User: How does this starting minibinder sit on its target, a CheX-like chemotaxis phosphatase domain protein from Thermohalobacteraceae?

Target: MKEELVKPFVKSGKEIISQVANIEVTQKDFYFKKEVVLKDNIGIIIGMTGTLKGQVVISLTEDIAKKIASNMMGGMPVAVLDEMAKSAICELGNMILGNAAVGLYDFGASVDITPPSVLQGNHMVYTSSSPEIMCVPFEIEENQIELNLLLEK

Starting design: MTDKEKVELFKKDLKAFLEEAKKEGYSEKEAKRDAFFLFLEFRKKYAERNIRLYLGMLKEFLKVLDEYFER

Structure prediction before any mutation:
Amino acid sequence: MKEELVKPFVKSGKEIISQVANIEVTQKDFYFKKEVVLKDNIGIIIGMTGTLKGQVVISLTEDIAKKIASNMMGGMPVAVLDEMAKSAICELGNMILGNAAVGLYDFGASVDITPPSVLQGNHMVYTSSSPEIMCVPFEIEENQIELNLLLEK
Amino acid sequence: MTDKEKVELFKKDLKAFLEEAKKEGYSEKEAKRDAFFLFLEFRKKYAERNIRLYLGMLKEFLKVLDEYFER
């Protein structure tokens, strides 16, 4: 897997989380892992097709998801992840991947994205049959938002 | 209507909404909330499965909000 392909995702994640979710984050070095552990309760899954294929799984806590949804809706209080709040965090995922697609063209990769899905639960593990998962963590105080790239060879 | 024309329509409608919200005494939170809803409605109507148009709309959305709320 070409590590240089992570750069558009890193840049886009930081830009969108800062500008759209109004959350200041510290990007940490990416690393590889074999599975995505959704101990933080919320996963946003978006498919990619085209010359670069696979999935992106955004992992975050319910509290951070509520804060994101609230900020995207002008600061409206969000007590539970209802249908509108879930739509907001799905749109954050669309924004991150859509913005990353611009940078991917510079690396010769052309992608389309699929509609996002939201998983909510406890102790979920997400894998694919033979992934090399590249994880990009963005730290927020004592929590993180993770972009997990499950790219096909 | 071309993707460029759709982006300009969105920009025009967003700016018109924000100007009217100012006149009507909307709070900053109310204006931001309803601007986001306007973005979602345009995405559903015009930009479903069109990533290039979506990016144009997103850039204008962020730019207009920064200008409106930053002075």
């Amino acid at each position: 897997m070409k590590e240089e392909l992570v750069k558009p995702f890193v840049k886009s994640g930081k830009e969108i989380i800062s500008q759209v979710a109004n959350i200041e984050v510290t990007q940490k070095d990416f690393y590889f892992k074999k599975e995505v552990v959704l101990k933080d309760n919320i996963g946003i899954i978006i498919g990619m097709t085209g010359t670069l294929k696979g999935q992106v799984v955004i992992s975050l806590t319910e509290d951070i998801a509520k804060k994101i949804a609230s900020n995207m809706m002008g600061g409206m209080p969000v007590a539970v992840l209802d249908e509108m709040a879930k739509s907001a965090i799905c749109e954050l995922g669309n924004m991150i991947l859509g913005n990353a697609a611009v940078g991917l063209y510079d690396f010769g990769a052309s992608v389309d994205i699929t509609p996002p899905s939201v998983l909510q639960g406890n102790h979920m593990v997400y894998t694919s049959s033979s992934p090399e998962i590249m994880c990009v963590p963005f730290e927020i105080e004592e929590n993180q938002i993770e972009l997990n790239l499950l790219l096909e060879k | 209507m071309t993707d460029k024309e759709k982006v300009e329509l969105f920009k025009k409608d967003l700016k018109a909404f924000l100007e009217e919200a100012k006149k009507e005494g909307y709070s900053e939170k109310e204006a931001k909330r309803d601007a986001f809803f306007l973005f979602l409605e345009f995405r559903k109507k015009y930009a479903e499965r069109n990533i290039r148009l979506y990016l144009g709309m997103l850039k204008e959305f962020l730019k207009v909000l920064d200008e409106y709320f930053e002075r």

Reply: All structures and outcomes here are computed, and none is an experimental measurement. The binder's second and third helices lie against a mostly helical surface. Its Phe36, Phe37, Phe39 and Leu58 cover a patch containing the target's Met72, Met73, Met84 and Met95, while its Arg43 and Tyr54 make polar bonds to the target's Glu91. Each variant mutates the best binder so far, called the reference, and is compared with it.

User: What does Arg33→Tyr/Phe36→Leu do? Arg33 rests on the target's Met73, and Phe36 on Met72, Met73, Ala88 and Glu91.

Reply: Predicted affinity holds about level, so the reference stays. Tyr33 spreads across the target's Met72, Met73 and Gly74, while Leu36 touches Val20 and Met72. The new ring may offset packing lost here and at neighboring positions.

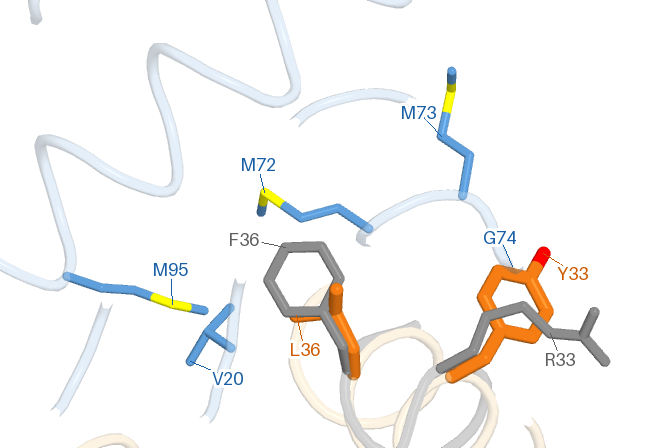
Arg33→Tyr/Phe36→Leu near the target's Val20, Met72 and Met73, with old side chains gray, new ones orange and target residues blue. Here and below, any dashes link polar atoms that lie close in one sampled model; the text counts only contacts that most of the models share.

User: And Phe37→Leu/Phe39→Trp? Phe37 touches the target's Met73 and Met84, and Phe39 its Glu91 and Met95.

Reply: There is little change in predicted affinity, and neither mutation is kept. Leu37 reaches only Met84. Trp39 preserves the old packing and hydrogen-bonds to Glu91, perhaps balancing that loss.

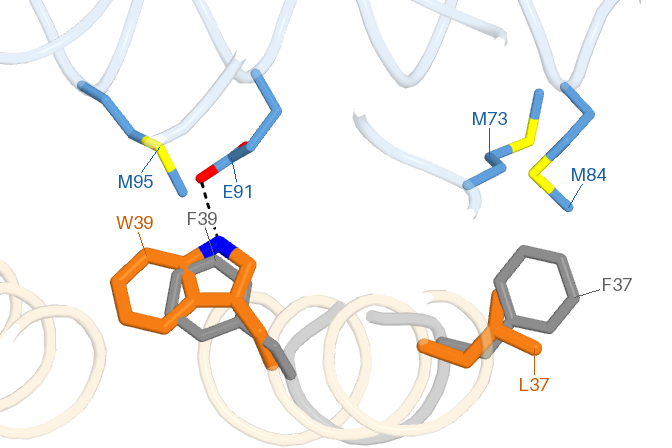
Phe37→Leu/Phe39→Trp with the target's Met73, Met84, Glu91 and Met95.

User: What about Arg43→Ala/Ile51→Gln/Leu55→Glu? Arg43 forms a salt bridge with the target's Glu91, Ile51 lies on Gly98, and Leu55 on Gly98 and Val102.

Reply: Predicted affinity falls, and no reliable pose emerges. Removing a salt bridge or putting charge against a nonpolar surface could each be costly, but the mutations cannot be judged separately.

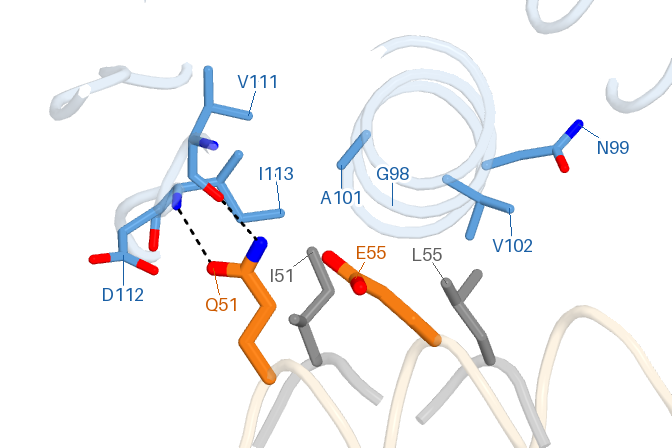
Ile51→Gln and Leu55→Glu near the target's Gly98, Val102 and Ile113.

User: How does Phe36→Asn/Ile51→Val fare, with Phe36 on the target's methionine patch and Ile51 on its Gly98?

Reply: It lowers predicted affinity and leaves the placement uncertain. Small, polar asparagine probably covers the methionines poorly, though the shorter valine may contribute.

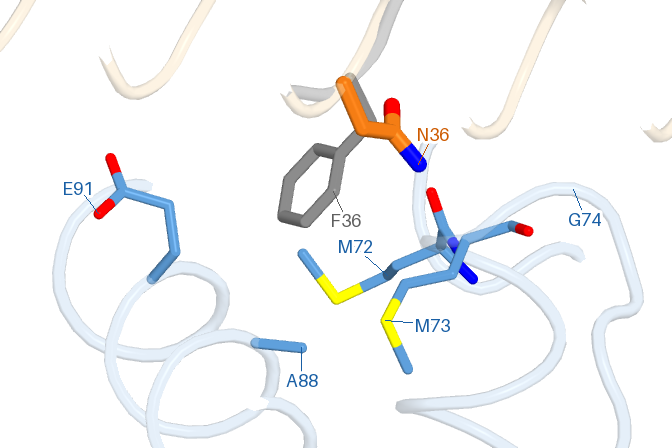
Phe36→Asn beside the target's Met72, Met73, Ala88 and Glu91.

User: Take Arg33→Val/Phe39→Asn. The old residues meet the target's Met73, and its Glu91 and Met95, respectively.

Reply: Predicted affinity drops, with no dependable pose. Asparagine lacks a ring to cover Met95, and valine is short and less comfortable in a helix, so either could be responsible.

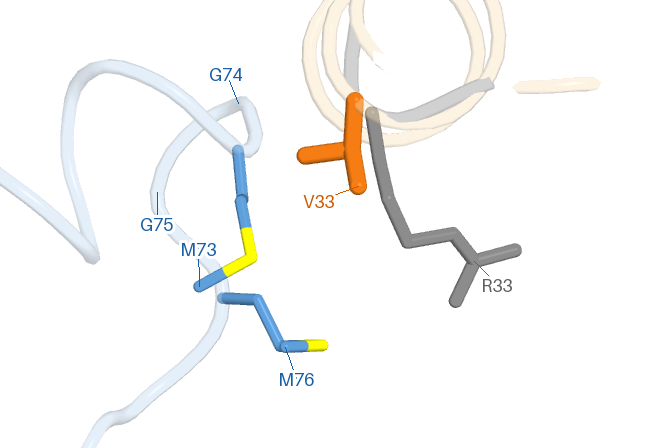
Arg33→Val near the target's Met73, Gly74 and Met76.

User: What follows from Lys29→Thr/Leu55→Tyr? Lys29 lies against the target's Gly74, and Leu55 against Gly98 and Val102.

Reply: A fall in predicted affinity, without a settled binding position. Glycine lets a neighboring helix approach closely, so tyrosine may be too bulky over Gly98. Threonine's share is unknown.

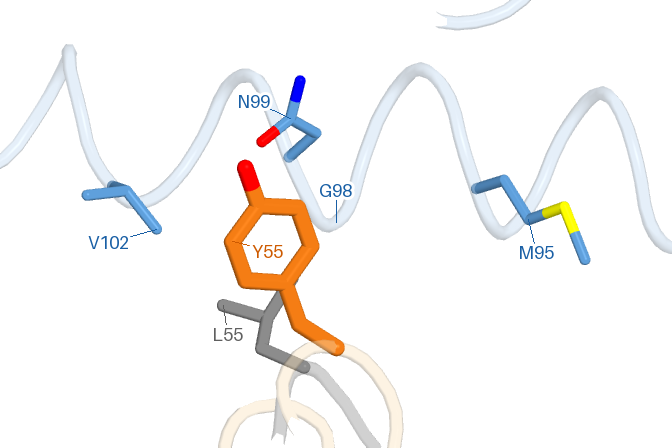
Leu55→Tyr facing the target's Gly98, Asn99 and Val102.

User: And Arg43→Glu/Leu62→Gln? Arg43 pairs with the target's Glu91, while Leu62 only grazes Gln19 and Val20.

Reply: Predicted affinity goes down, and the complex is poorly defined. Glu43 would plausibly repel Glu91, and making position 62 polar may add to the cost.

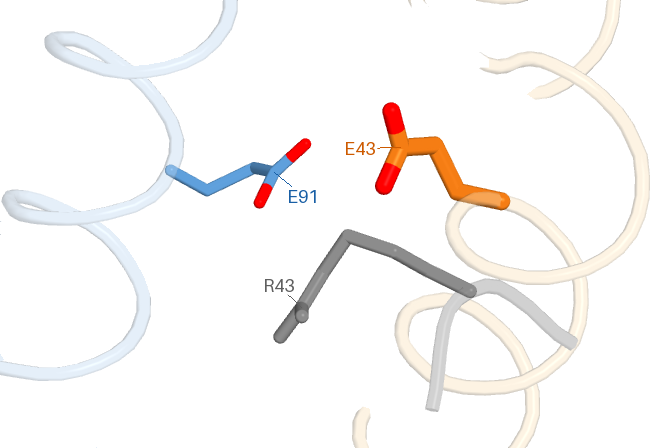
Arg43→Glu opposite the target's Glu91.

User: Ile51→His/Leu62→Lys replaces the residue on the target's Gly98 and the one brushing Gln19 and Val20. What happens?

Reply: Predicted affinity falls, with no trustworthy arrangement to inspect. Both mutations replace aliphatic side chains with more polar ones, which may be hard to bury without suitable partners.

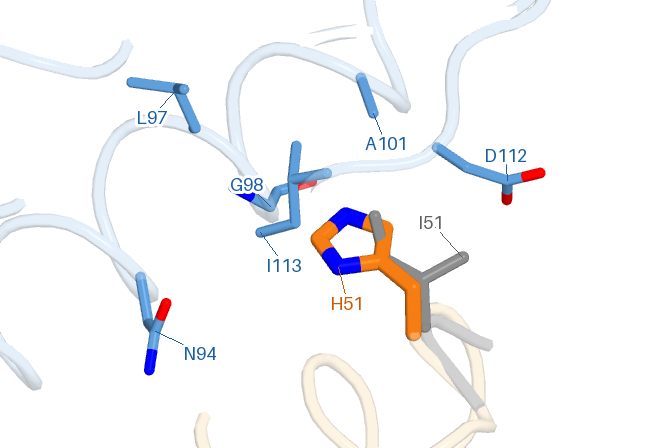
Ile51→His near the target's Asn94, Gly98 and Asp112.

User: What of Phe39→His/Arg43→Lys/Glu67→Asp? Phe39 and Arg43 both meet the target's Glu91, Phe39 also covers Met95, and Glu67 has no stable contact.

Reply: The changes look conservative, yet predicted affinity declines and the pose is unresolved. Histidine is less hydrophobic than phenylalanine, and lysine may not reproduce arginine's reach and bonding geometry.

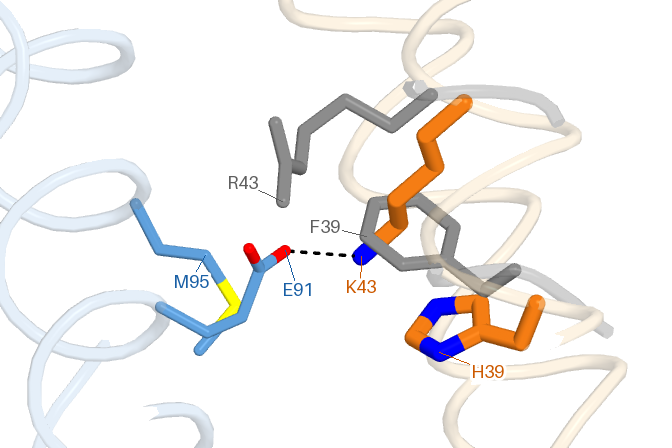
Phe39→His and Arg43→Lys with the target's Glu91 and Met95.

User: How about Lys29→Asp/Arg33→Trp, where the old residues touch the target's Gly74 and Met73, respectively?

Reply: Predicted affinity is lower, and the binder finds no clear placement. Aspartate has less reach than lysine and tryptophan may crowd this edge, but both explanations are tentative.

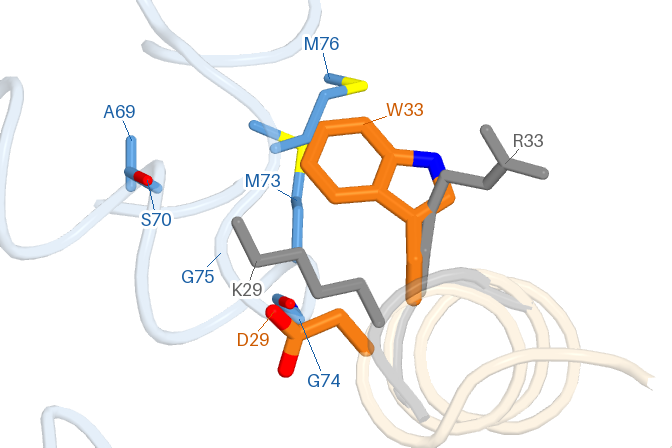
Lys29→Asp/Arg33→Trp near the target's Met73, Gly74 and Met76.

User: And Arg33→Phe/Leu58→Ser? Arg33 sits on the target's Met73, and Leu58 on Met95.

Reply: This pair reduces predicted affinity and gives no reliable complex. The similar Tyr33 is tolerated in another combination, so suspicion leans toward serine leaving Met95 uncovered.

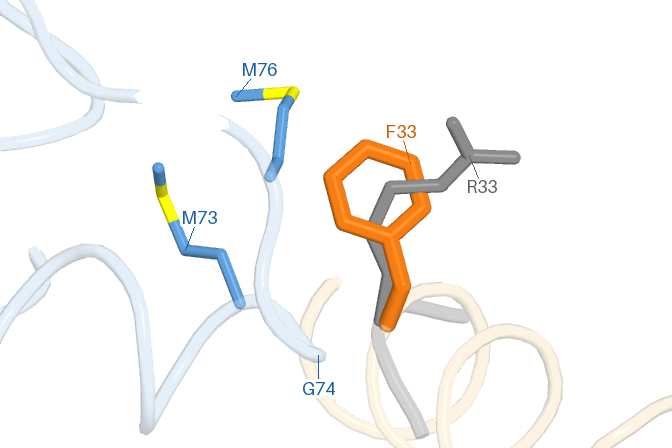
Arg33→Phe beside the target's Met73, Gly74 and Met76.

User: What does Arg33→Leu/Phe37→Leu give? Both old residues touch the target's Met73, and Phe37 also reaches Met84.

Reply: Predicted affinity falls, and the pose is uncertain. Leu37 is tolerated alongside Trp39, so the trouble may be Leu33, or shortening both neighbors of Met73 at once.

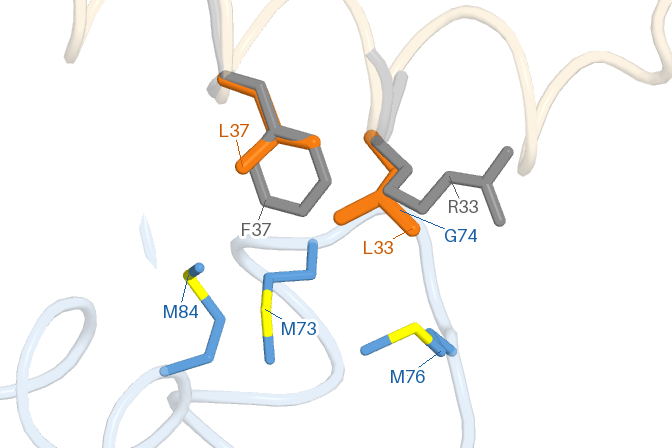
Arg33→Leu/Phe37→Leu around the target's Met73 and Met84.

User: Consider Ile51→Gln/Glu70→Asn. Ile51 rests on the target's Gly98, and Glu70, in a binder loop, has no steady partner.

Reply: Predicted affinity rises sharply, and this becomes the reference. Gln51 hydrogen-bonds to the backbone of the target's Val111 and Ile113 and lies against Asp112. Asn70 just brushes Gln19, and the binder's Lys32 gains a hydrogen bond to Asn22.

An amide can satisfy exposed backbone groups on a strand, which isoleucine cannot. That makes Gln51 the likelier contributor, though it is not isolated. Its earlier appearance with Ala43 and Glu55 suggests those partners masked a benefit.

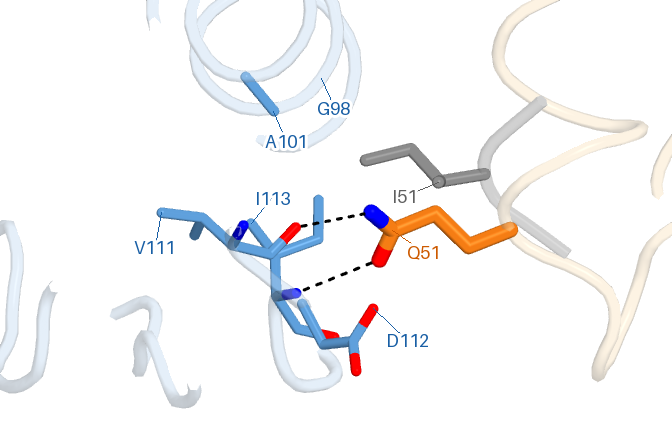
Ile51→Gln beside the target's Val111, Asp112 and Ile113.

User: What about Leu58→Ile/Leu62→Lys? In this reference, Leu58 covers the target's Met95, Gly98 and Asn99, and Leu62 meets Ile16.

Reply: Predicted affinity falls steeply, with no credible pose. Lysine would bring charge to a hydrophobic contact, and isoleucine's branching near the backbone may spoil a close fit.

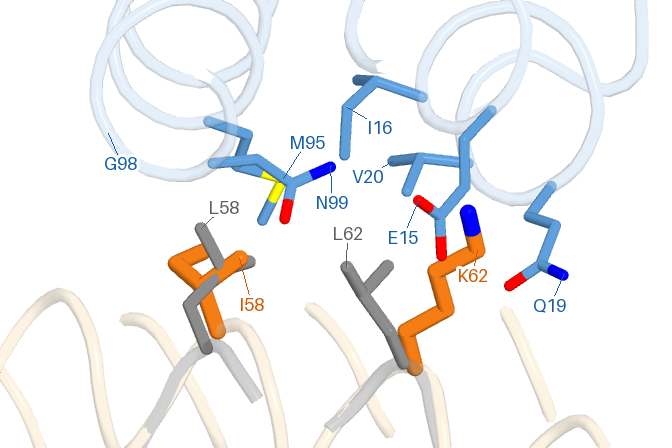
Leu58→Ile/Leu62→Lys near the target's Ile16, Met95 and Asn99.

User: And Lys32→Arg/Asp66→Lys? Lys32 hydrogen-bonds to the target's Asn22, while Asp66 hardly reaches Gln19.

Reply: Predicted affinity rises, and both mutations enter the reference. Arg32 hydrogen-bonds to the backbone of the target's Gln19 and rests on Asn22. Lys66 lies along Glu15 and Gln19, forming a salt bridge with Glu15. Swapping a negative charge for a positive one near that glutamate plausibly helps, even though the binder's Phe39 loses touch with Glu91.

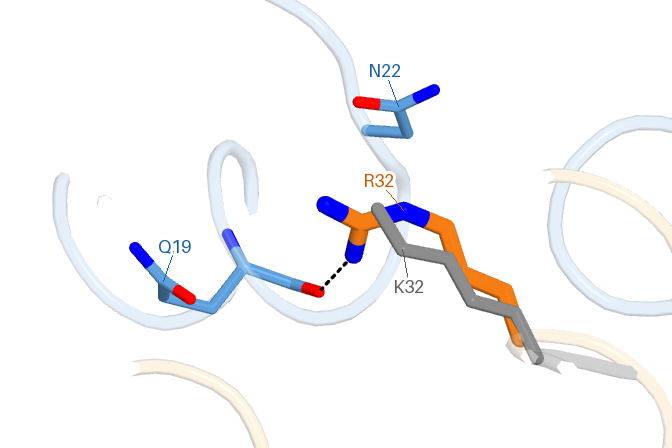
Lys32→Arg with the target's Gln19 and Asn22.

User: How does Phe36→Met/Leu62→Asp/Arg71→Ile fare? Phe36 contacts the target's Met72, Ala88, Glu91 and Met95, Leu62 touches Ile16, and Arg71 hydrogen-bonds to Asn22.

Reply: The fall in predicted affinity is large, and the placement becomes uncertain. Aspartate beside Ile16 is a strong suspect, but losing an aromatic ring and a hydrogen-bond donor could also matter.

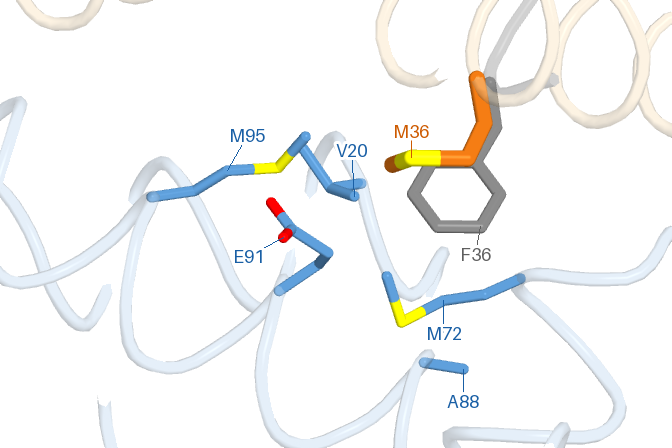
Phe36→Met among the target's Met72, Ala88, Glu91 and Met95.

User: What comes of Asp34→Gly/Leu55→Ile/Lys59→Gln? Leu55 touches the target's Gly98 and Val102, and the other two make no lasting contact.

Reply: Predicted affinity goes up, making this the new reference. Gln59 hydrogen-bonds to the target's Asn99 and rests on Val102, while Ile55 keeps only Gly98. The binder's Phe39 regains Glu91, and its Gln51 adds packing against Ile113. Pairing the amides of Gln59 and Asn99 may explain the gain. Gly34 stays off the target, so contacts reveal no role for it.

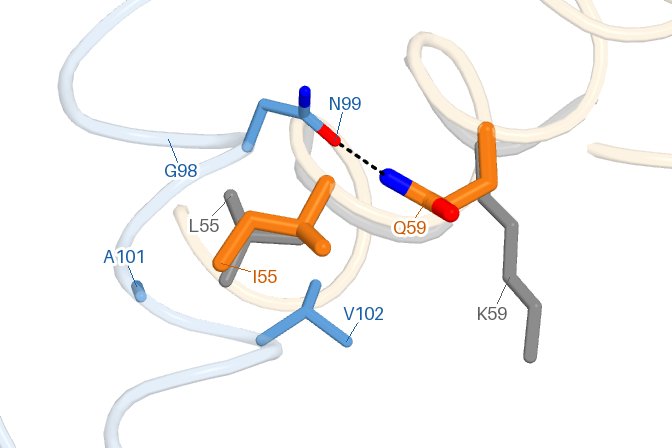
Leu55→Ile and Lys59→Gln by the target's Gly98, Asn99 and Val102.

User: And Ile55→Leu/Leu62→Arg, with Ile55 on the target's Gly98 and Leu62 on Ile16?

Reply: Predicted affinity drops sharply, leaving no dependable pose. Leucine occupies position 55 in the earlier references, so the likelier cause is charged Arg62 facing Ile16.

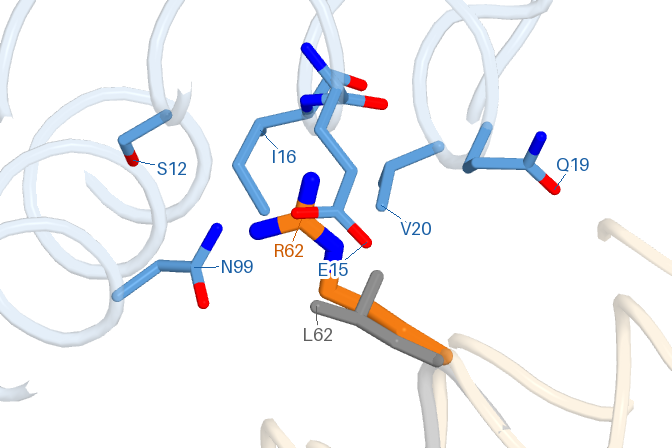
Leu62→Arg near the target's Glu15, Ile16 and Val20.

User: What does Lys29→Asp/Arg43→Ala/Gln59→Lys do? Lys29 touches the target's Gly74, Arg43 pairs with Glu91, and Gln59 engages Asn99 and Val102.

Reply: Predicted affinity falls a long way. Asp29 only skims Gly74, Ala43 has no steady contact, and Lys59 merely grazes Val102. The binder's Phe39 also loses Glu91, Gln51 loses Asp112, and Tyr54 loses its hydrogen bond to the Met95 backbone. Giving up the salt bridge and the Asn99 bond together probably loosens the wider interface.

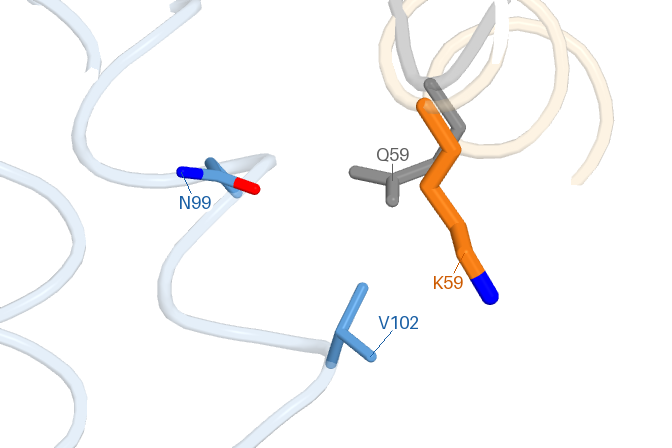
Gln59→Lys beside the target's Asn99 and Val102.

User: Which design is best overall?

Reply: The one carrying Lys32→Arg/Asp34→Gly/Ile51→Gln/Leu55→Ile/Lys59→Gln/Asp66→Lys/Glu70→Asn. Its predicted affinity is far above the start's, and its interface is modelled with confidence.

Final design: MTDKEKVELFKKDLKAFLEEAKKEGYSEKEARRGAFFLFLEFRKKYAERNQRLYIGMLQEFLKVLKEYFNR

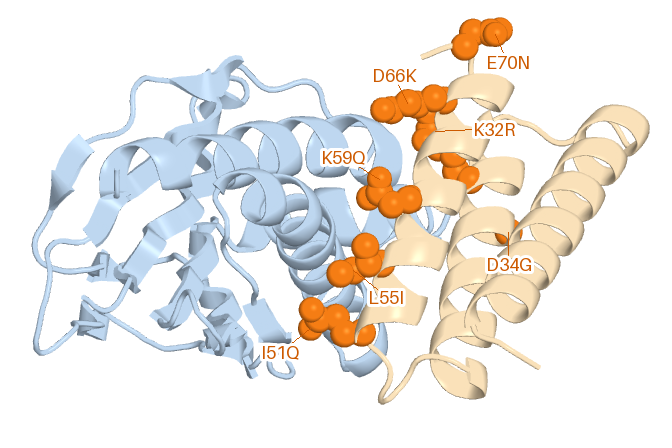
The final complex, with the target pale blue, the binder pale orange and side chains that differ from the start as orange spheres.

User: So what does this target want from a binder?

Reply: The predictions favor a hydrophobic center with well-matched polar partners around it. Binder Phe36, Phe37, Phe39, Leu58 and Phe61 cover the target's methionines, Ile55 fits over Gly98, and Leu62 meets Ile16. Lys29 and Arg33 lay long side chains along the target's Met73 and Gly74 edge, while Arg43 and Tyr54 hold its Glu91.

They also favor binder Gln51 against the target's strand backbone, Gln59 at Asn99, Arg32 at the Gln19 backbone and Lys66 opposite Glu15.

They disfavor replacing Arg43, putting polar or charged residues at 62, small polar ones at 36, 39 or 58, and glutamate or a bulky ring at 55. Because every variant combines mutations, these preferences are inferences, firmest at binder positions 43 and 62, where every variant replacing the original residue lowers predicted affinity.